# A helical minibinder against a pentatricopeptide repeat protein

The target was the pentatricopeptide repeat-containing protein At3g16010-like from lamiids, possibly a single domain of it. All structures and binding outcomes here were computed, and none was measured.

Target sequence: MILMLGKSSNIEMAEQLFGEIEKEVLWPDTRTYTAVIGAYFRVKMIEKAMESYESMKGSGCVPDKLTFRILIKNLQKAGEKELIATVKKDCLSYIEYPEKFLEEVEKTYPKRRLLNVV

Starting binder: SLRERIEARIKELQAEATLADSFVAPLQDVLRRRRHEYSEADVAKIESAIRKLQGIASSAKREIAELRN

In silico complex, binder last:
């Protein structure tokens, strides 16, 4: 165990608790991974959200439309252009009619975009 | 300033509560849908994790309330 010099935050405790369950017990499915990805985006932990997405794919769980909607919307908020491009490429592999789907997901809605500007 | 430090701490606590609460729902959902896929011991571990996460969220919310008073 690597000793952290300083204090553990409750965020680190929550991550550690979930990580231990995932490692030892939980066999997450698509629905569970998608919720976890959303959780990390809600606290602006983009790197952890992307790690969860890669874990989802690596475990054989198929990302669905909700997964990609959450990814694309939150990566847009964060200005992560290269990650968006990577995720869009994955849409081509996983989503029926991916061009129509991406068009709808990226459509600008005034309330959503205004809430993210500030 | 003291005000800025208090605001930063509240923001940190809000993130803590949000993340902890956000992990509870998918664990509860797994148990509702897939309980039969787990041993009794593994269910107990998931339930224990849920309670600990709920405790983290409650503690953070309580501290926010104290800082705002």
């Amino acid at each position: 165990m690597i000793l952290m010099l300083g204090k553990s935050s409750n965020i680190e405790m929550a991550e550690q608790l979930f990580g231990e369950i995932e490692k030892e017990v939980l066999w997450p499915d698509t629905r569970t991974y998608t919720a976890v990805i959303g959780a990390y985006f809600r606290v602006k932990m983009i790197e952890k959200a992307m790690e969860s997405y890669e874990s989802m794919k690596g475990s054989g769980c198929v990302p669905d439309k909700l997964t990609f909607r959450i990814l694309i919307k939150n990566l847009q908020k964060a200005g992560e252009k290269e990650l968006i491009a990577t995720v869009k490429k994955d849409c081509l592999s996983y989503i029926e009619y991916p061009e129509k789907f991406l068009e709808e997901v990226e459509k600008t809605y005034p309330k959503r975009r205004l809430l993210n500007v500030v | 300033s003291l005000r800025e430090r208090i605001e930063a701490r509240i923001k940190e606590l809000q993130a803590e509560a949000t993340l902890a609460d956000s992990f509870v729902a998918p664990l509860q959902d797994v148990l509702r849908r897939r309980r039969h896929e787990y041993s009794e011991a593994d269910v107990a571990k998931i339930e224990s994790a849920i309670r600990k996460l709920q405790g983290i969220a409650s503690s953070a919310k309580r501290e926010i309330a104290e800082l705002r008073n």

The 69-residue binder lay against the target with two helices. On helix 1, L19, F23, P26 and L27 covered a largely nonpolar target surface that included F18, A35, A39, Y40 and V43. Farther along, binder R33 and R34 formed salt bridges with D29 in a target loop, and Y38, between the binder's helices, rested on target V25 and L26. Helix 2 ran back past target V25, I21, L17 and A14.

Each round mutated the running best, initially this design.

## The end of helix 1 and the face of helix 2

Round 1 — R34F, binder against the target: a large predicted regression from the running best. The arginine had hydrogen-bonded to the backbone of target W27 and paired with target D29. Phenylalanine, capable of neither interaction, lay against target R31 in a different binding pose, suggesting that the polar contacts had helped position the binder.

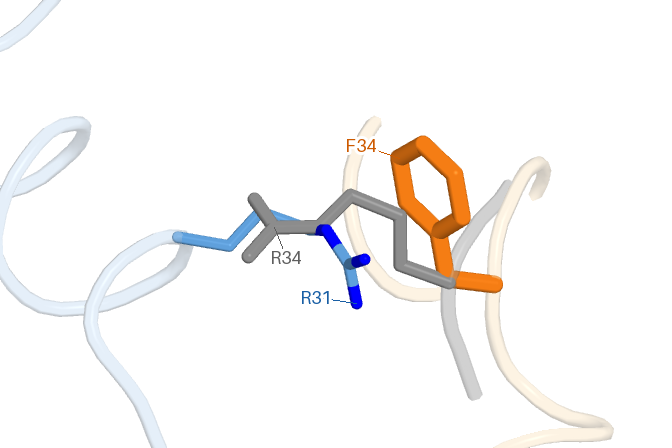
R34F near target R31, with the old binder laid onto the new pose (old side chain gray, new side chain orange, target residues blue). These views use one predicted model apiece and draw its polar contacts as dashes; only those that persist from model to model count as bonds in the text.

In round 2, the binder bearing R33W was predicted to underperform the running best by a wide margin. R33 had paired with target D29 while lying against the like-charged target R31. The variant could not be placed reliably, leaving open whether lost charge or added bulk was responsible.

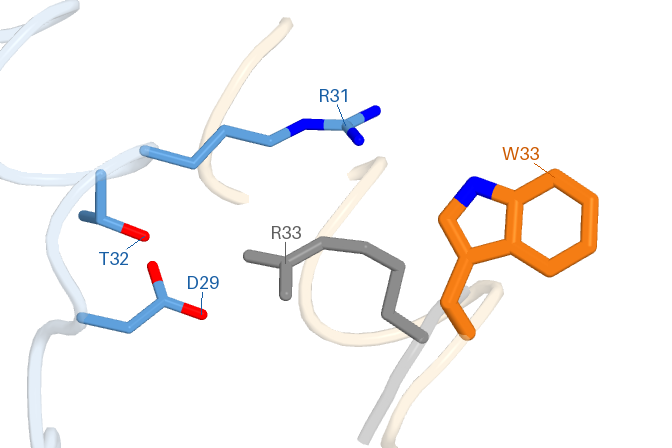
R33W laid onto the earlier design's pose, with target D29, R31 and T32.

When it came to L53D in round 3, predicted binding became far worse. The helix 2 leucine had packed against target A14 and L17, and the model found no dependable arrangement for the variant. A carboxylate there would probably shed water without gaining a charged partner.

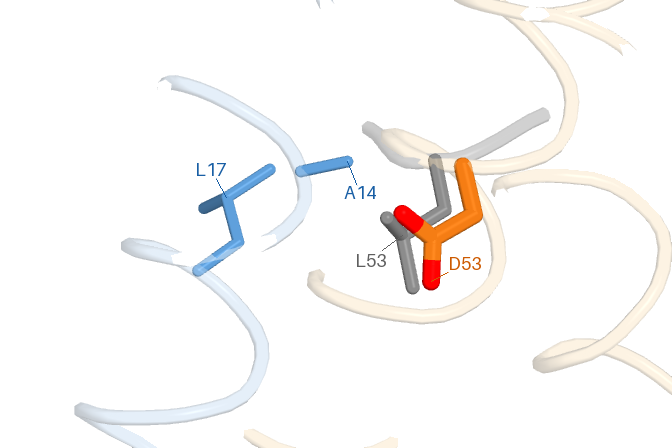
L53D laid onto the earlier design's pose, with target A14 and L17.

## The patch around target I11

Round 4 — A15V with E16L: a predicted improvement on the running best. On helix 1, A15 had touched target V43, and valine also reached target I11. Leucine gave up the glutamate's hydrogen bond to target N10 but still packed against N10 and I11. Binder F23 and I56 lost contact with target A14. Greater nonpolar coverage of I11 plausibly helped, although neither mutation was tested alone. Both were carried forward.

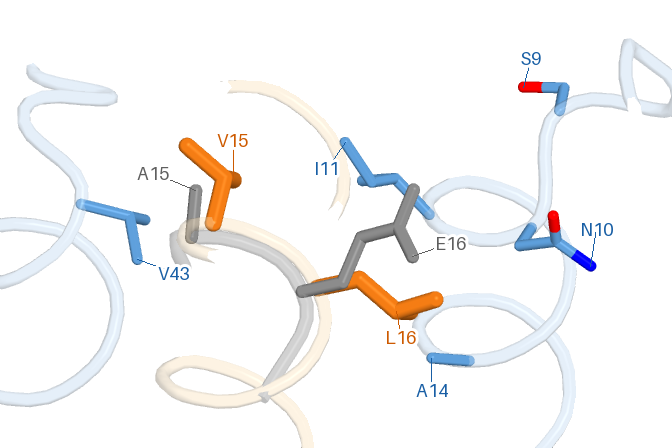
A15V and E16L with target N10, I11 and V43.

## Around the target loop

In round 5, the binder bearing L27A and R33H fell far below the running best in the prediction. L27 had packed against target F18 and L26, but neither alanine nor histidine held a lasting contact. Binder R34 also lost its salt bridge, and new hydrogen bonds from Y38 to the target backbone evidently did not compensate.

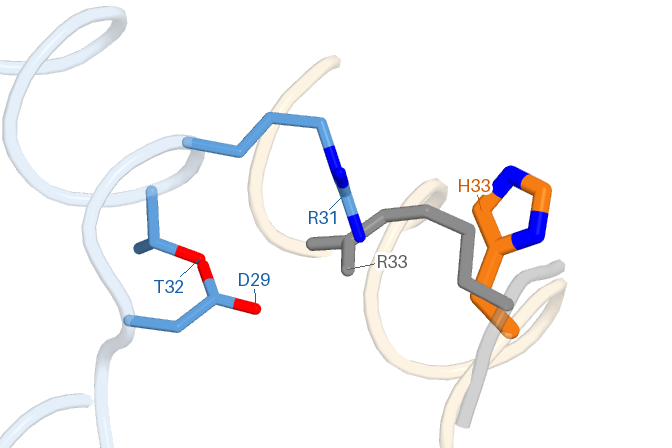
R33H with target D29, R31 and T32.

With R33D in round 6, predicted binding stayed about where it was, and the running best was retained. Aspartate made no persistent contact, while binder F23 picked up target A14 and E15, and P26 reached target F18. The R33 salt bridge thus appeared dispensable, perhaps because its benefit was offset by repulsion from target R31. Its loss alone was therefore unlikely to explain rounds 2 and 5.

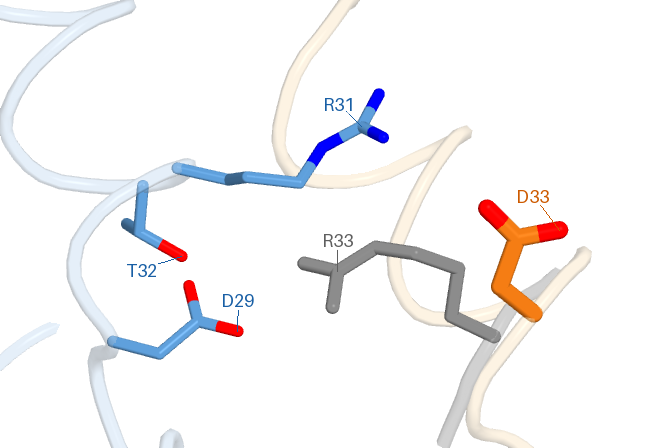
R33D with target D29, R31 and T32.

Round 7 — V30W with R34M: a large computed regression. V30 had sat against target L26 and T32, whereas tryptophan lay on target V25 and P28. Methionine replaced none of the arginine's polar contacts, and binder L27 and Y38 both left target L26. Crowding, the missing hydrogen bond or both may have unsettled the packing around the loop.

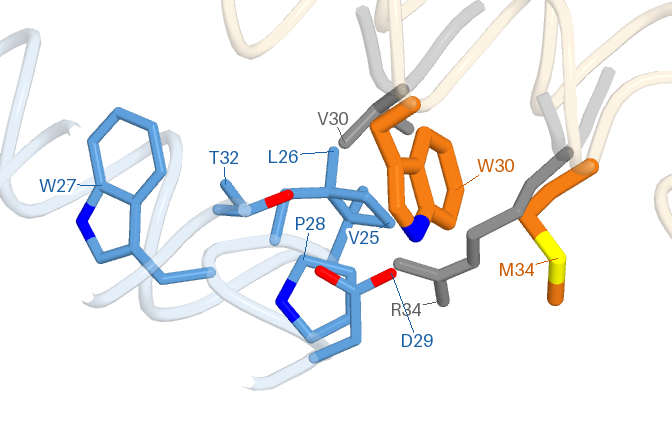
V30W and R34M with target residues V25 to D29 and T32.

The binder bearing L27N and R34E, in round 8, was predicted to underperform the running best severely. Its position on the target was uncertain. Asparagine would bring a polar group to the nonpolar target F18 and L26, and glutamate would face the like-charged target D29, so either could have contributed.

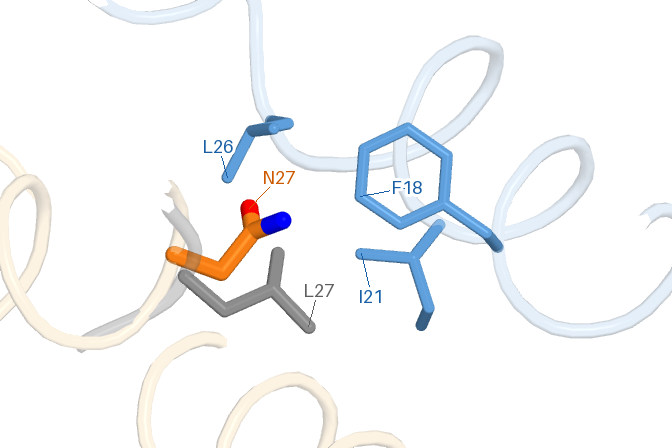
L27N laid onto the earlier design's pose, with target F18, I21 and L26.

As for F23I with Y38R in round 9, modelled binding became much worse. F23 had packed against target F18, A39 and Y40, but isoleucine only grazed A14 and F18. Arginine hydrogen-bonded to the backbone of target V25 and L26 without reproducing the tyrosine's packing. The binder shifted, and although its K45 gained a salt bridge to target E24, its L27 and V30 left target L26. Both rings may have helped seat the binder.

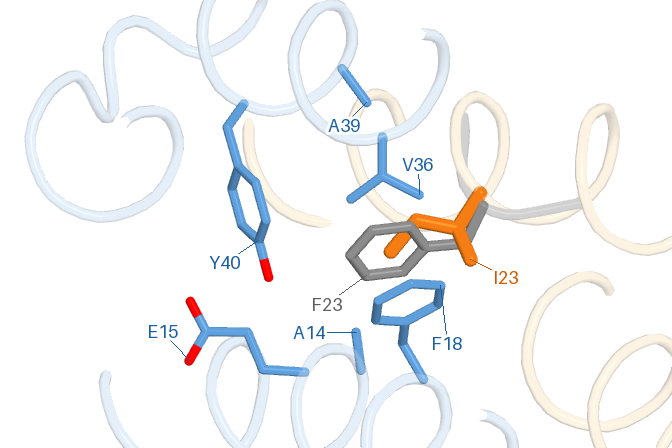
F23I with target A14, F18, A39 and Y40.

## Helix 2 and target L17

Round 10 — R9Y with L53D: a predicted regression. Position 9, early in helix 1, only brushed the target near N10 with either side chain. Aspartate 53 scarcely reached target L17, and binder L27 lost target F18. Round 3 made L53D the likelier cause, though the contacts did not explain why this decline was milder.

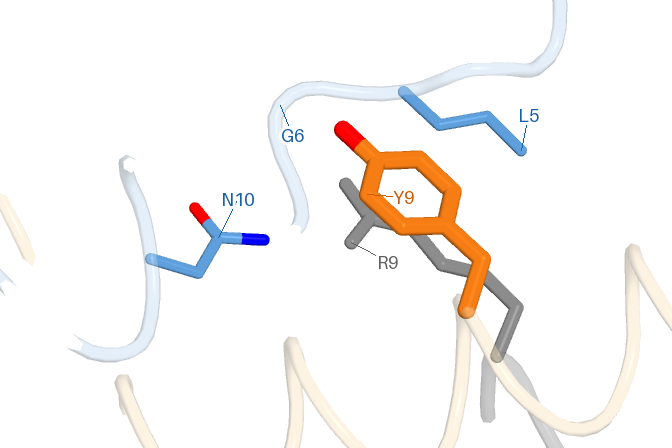
R9Y with target L5, G6 and N10.

In round 11, the binder bearing I46V and L53Y underperformed the running best in the calculation. I46 had packed against target V25 and L26, while the shorter valine only skimmed I21 and V25. Tyrosine kept the contact with target L17, added A14 and hydrogen-bonded to the backbone of A14 and F18. Binder L27, V30 and Y38 lost packing around the target loop, which may have outweighed those gains.

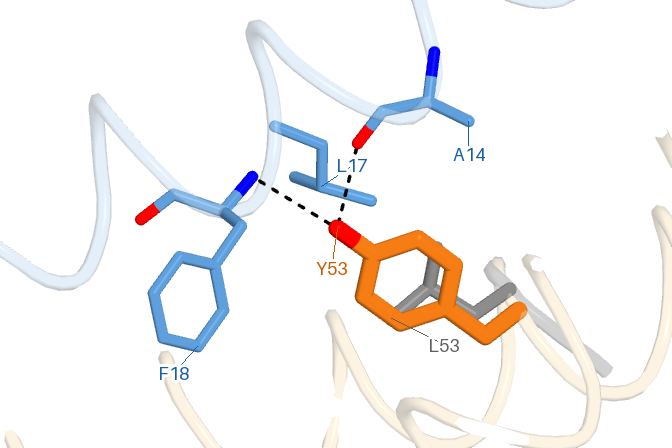
L53Y with target A14, L17 and F18.

With A49V in round 12, predicted binding was essentially unchanged, and the mutation was not kept. Alanine had touched target I21, and valine also reached L17. Binder L27 gained target I21, but V30 lost target T32 and Y38 lost target V25, possibly an even exchange.

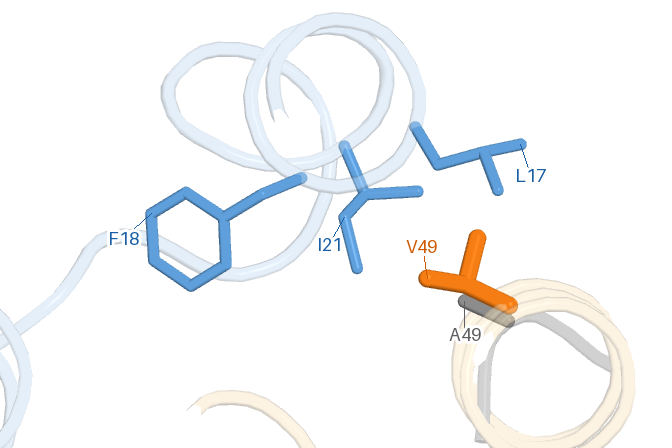
A49V with target L17, F18 and I21.

## The middle of helix 1

Round 13 — P26I: a predicted improvement on the running best. Proline had packed against target A35, and isoleucine extended this to F18 and V36. Binder R34 gained a hydrogen bond to the backbone of target L26, while F23 lost target A39. The larger side chain probably filled the nonpolar surface better, and replacing proline, which lacks a backbone NH, may also have steadied the helix. P26I was carried forward.

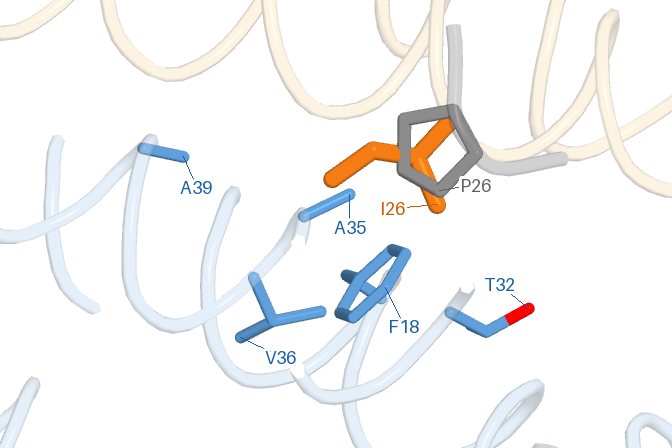
P26I with target F18, A35 and V36.

In round 14, the binder bearing S22A was predicted to perform like the running best, which was retained. Serine had packed against target A39 and hydrogen-bonded to target R42, whereas alanine made only glancing contact with them. That hydrogen bond apparently contributed little.

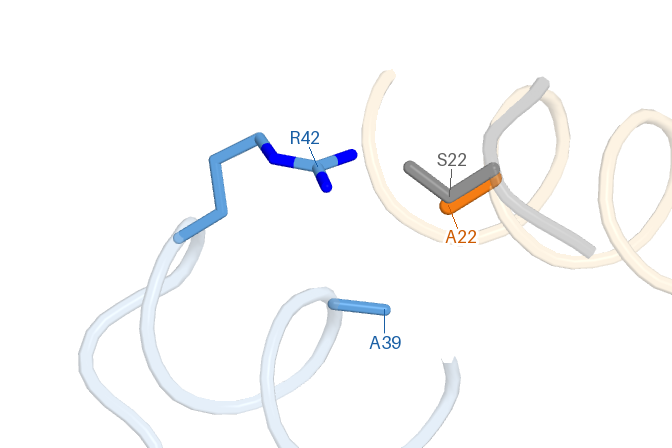
S22A with target A39 and R42.

## The edges near target V43 and R31

When it came to V15M with R32Q in round 15, computed binding stayed about level, and neither mutation was kept. Methionine covered target I11 and V43 as valine had. Glutamine removed a positive charge near target R31 but formed no stable contact, so any repulsion there was probably minor.

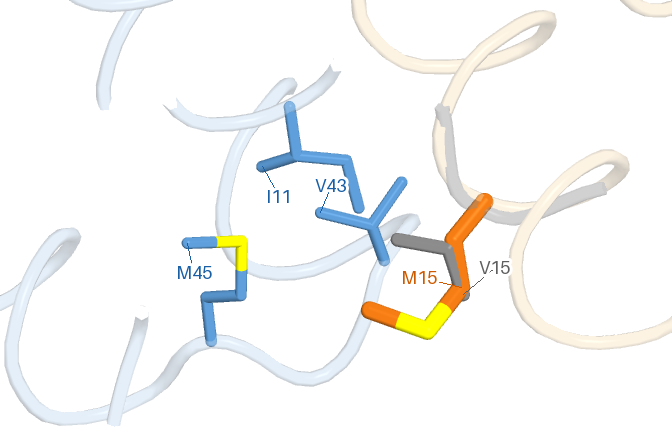
V15M with target I11, V43 and M45.

Round 16 — V15K: no appreciable predicted change, leaving valine in place. Lysine maintained the packing on target I11 and V43 and also reached M45. Its hydrocarbon stem could presumably cover this patch while its charged tip remained in water.

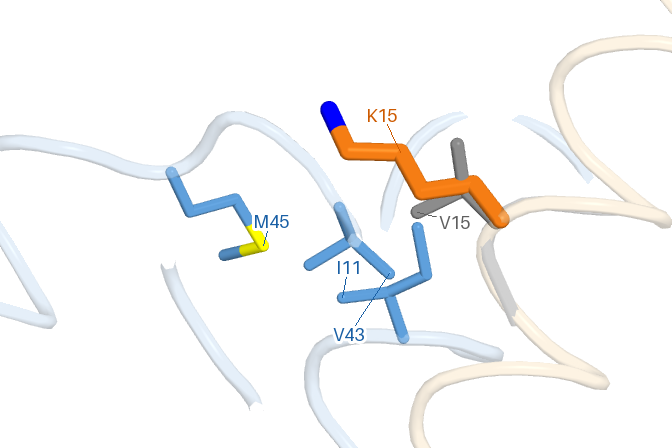
V15K with target I11, V43 and M45.

The binder bearing E12Q and V15K, in round 17, performed like the running best in the model and was not adopted. Lysine made the same contacts as before. E12 had only brushed target K7, S8 and I11, and glutamine brushed I11 alone, consistent with a peripheral position whose charge mattered little.

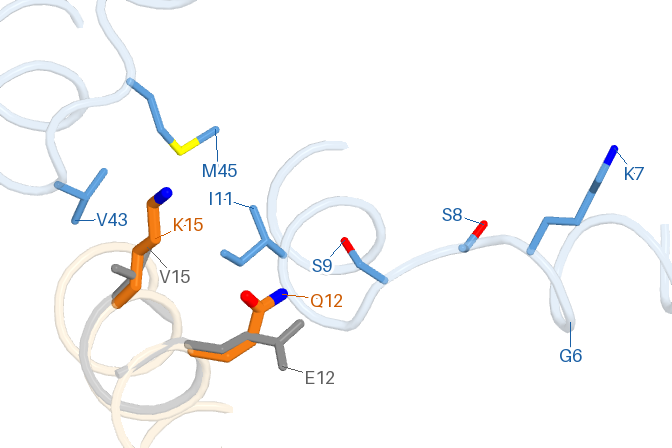
E12Q and V15K with target K7, S8, I11, V43 and M45.

## The surface around target F18 and A39

With F23Y and I26M in round 18, predicted binding became far worse. F23 had packed against target F18 and Y40. Tyrosine hydrogen-bonded to Y40 and lay on A14, E15 and F18, while methionine kept the same partners as isoleucine. The contacts did not readily explain so large a decline. A buried hydroxyl or a more flexible side chain could each have been costly.

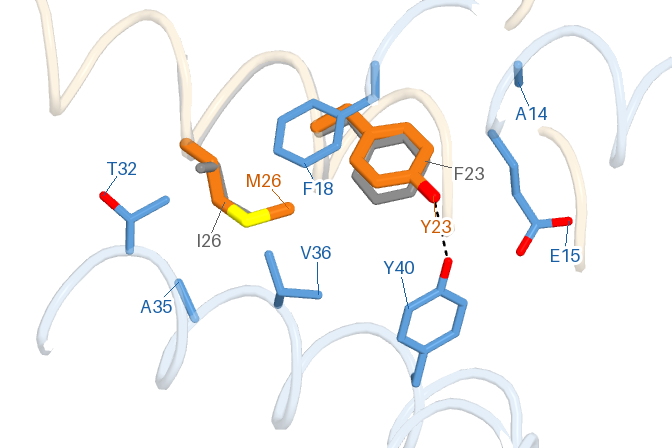
F23Y and I26M with target F18, A35, V36 and Y40.

Round 19 — S22D with V30I: no clear predicted change from the running best, which was retained. Aspartate stayed against target A39 and replaced the hydrogen bond to target R42 with a salt bridge. Isoleucine added target T32 to valine's contact with L26. The salt bridge may have repaid little more than the cost of removing water from its charges.

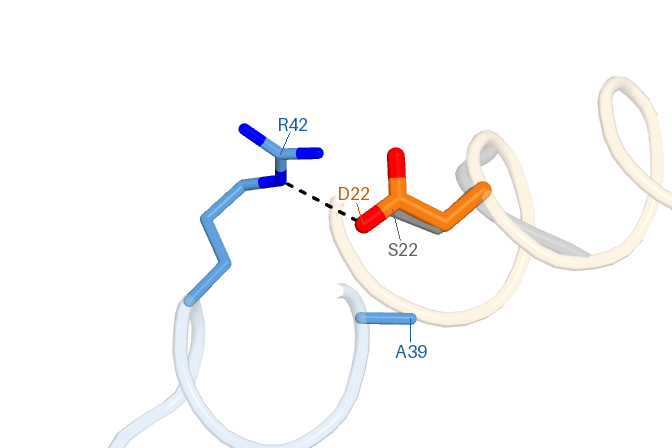
S22D with target A39 and R42.

## The resulting interface

The best design overall came from round 13 and carried A15V, E16L and P26I. It was predicted to bind far better than the starting design, with a confidently modelled interface.

Final binder: SLRERIEARIKELQVLATLADSFVAILQDVLRRRRHEYSEADVAKIESAIRKLQGIASSAKREIAELRN

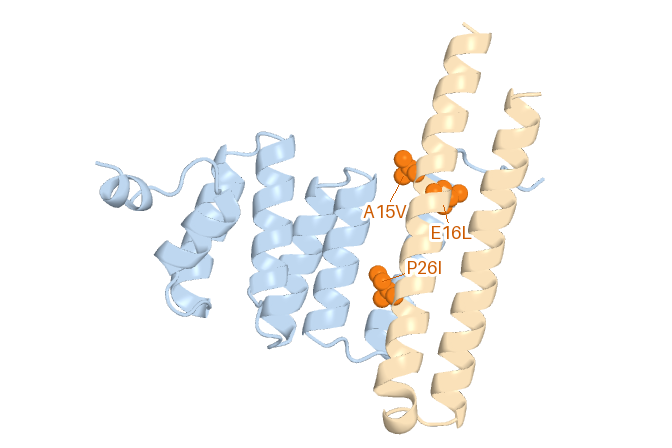
The final complex, with the target in pale blue, the binder in pale orange and side chains differing from the start as orange spheres.

## What the target wants from a binder

The predictions favored continuous nonpolar packing along helix 1. Isoleucine at binder position 26 covered target F18, A35 and V36, while V15 and L16, beneficial as a pair, covered target I11. Binder L19, never varied, lay on target A39, Y40 and V43. The predictions also favored retaining F23 and L27 against target F18, and Y38 and I46 against target V25 and L26, although these were only changed alongside other residues.

Single mutations gave firmer support to leucine at binder position 53, against target L17, and to arginine at 34, hydrogen-bonding to the target loop's backbone. Every variant lacking either was predicted to bind worse. In contrast, binder positions 12, 15, 22, 32 and 49 accepted the substitutions tried once the round 4 pair was in place, and position 33 tolerated aspartate.

The predictions argued against charge at binder position 53, aromatic residues at 33 or 34, and changes that thinned the packing on target F18 and L26. An added hydrogen bond or salt bridge was no guarantee of better predicted binding, and both gains came with larger nonpolar contacts on hydrophobic parts of the target.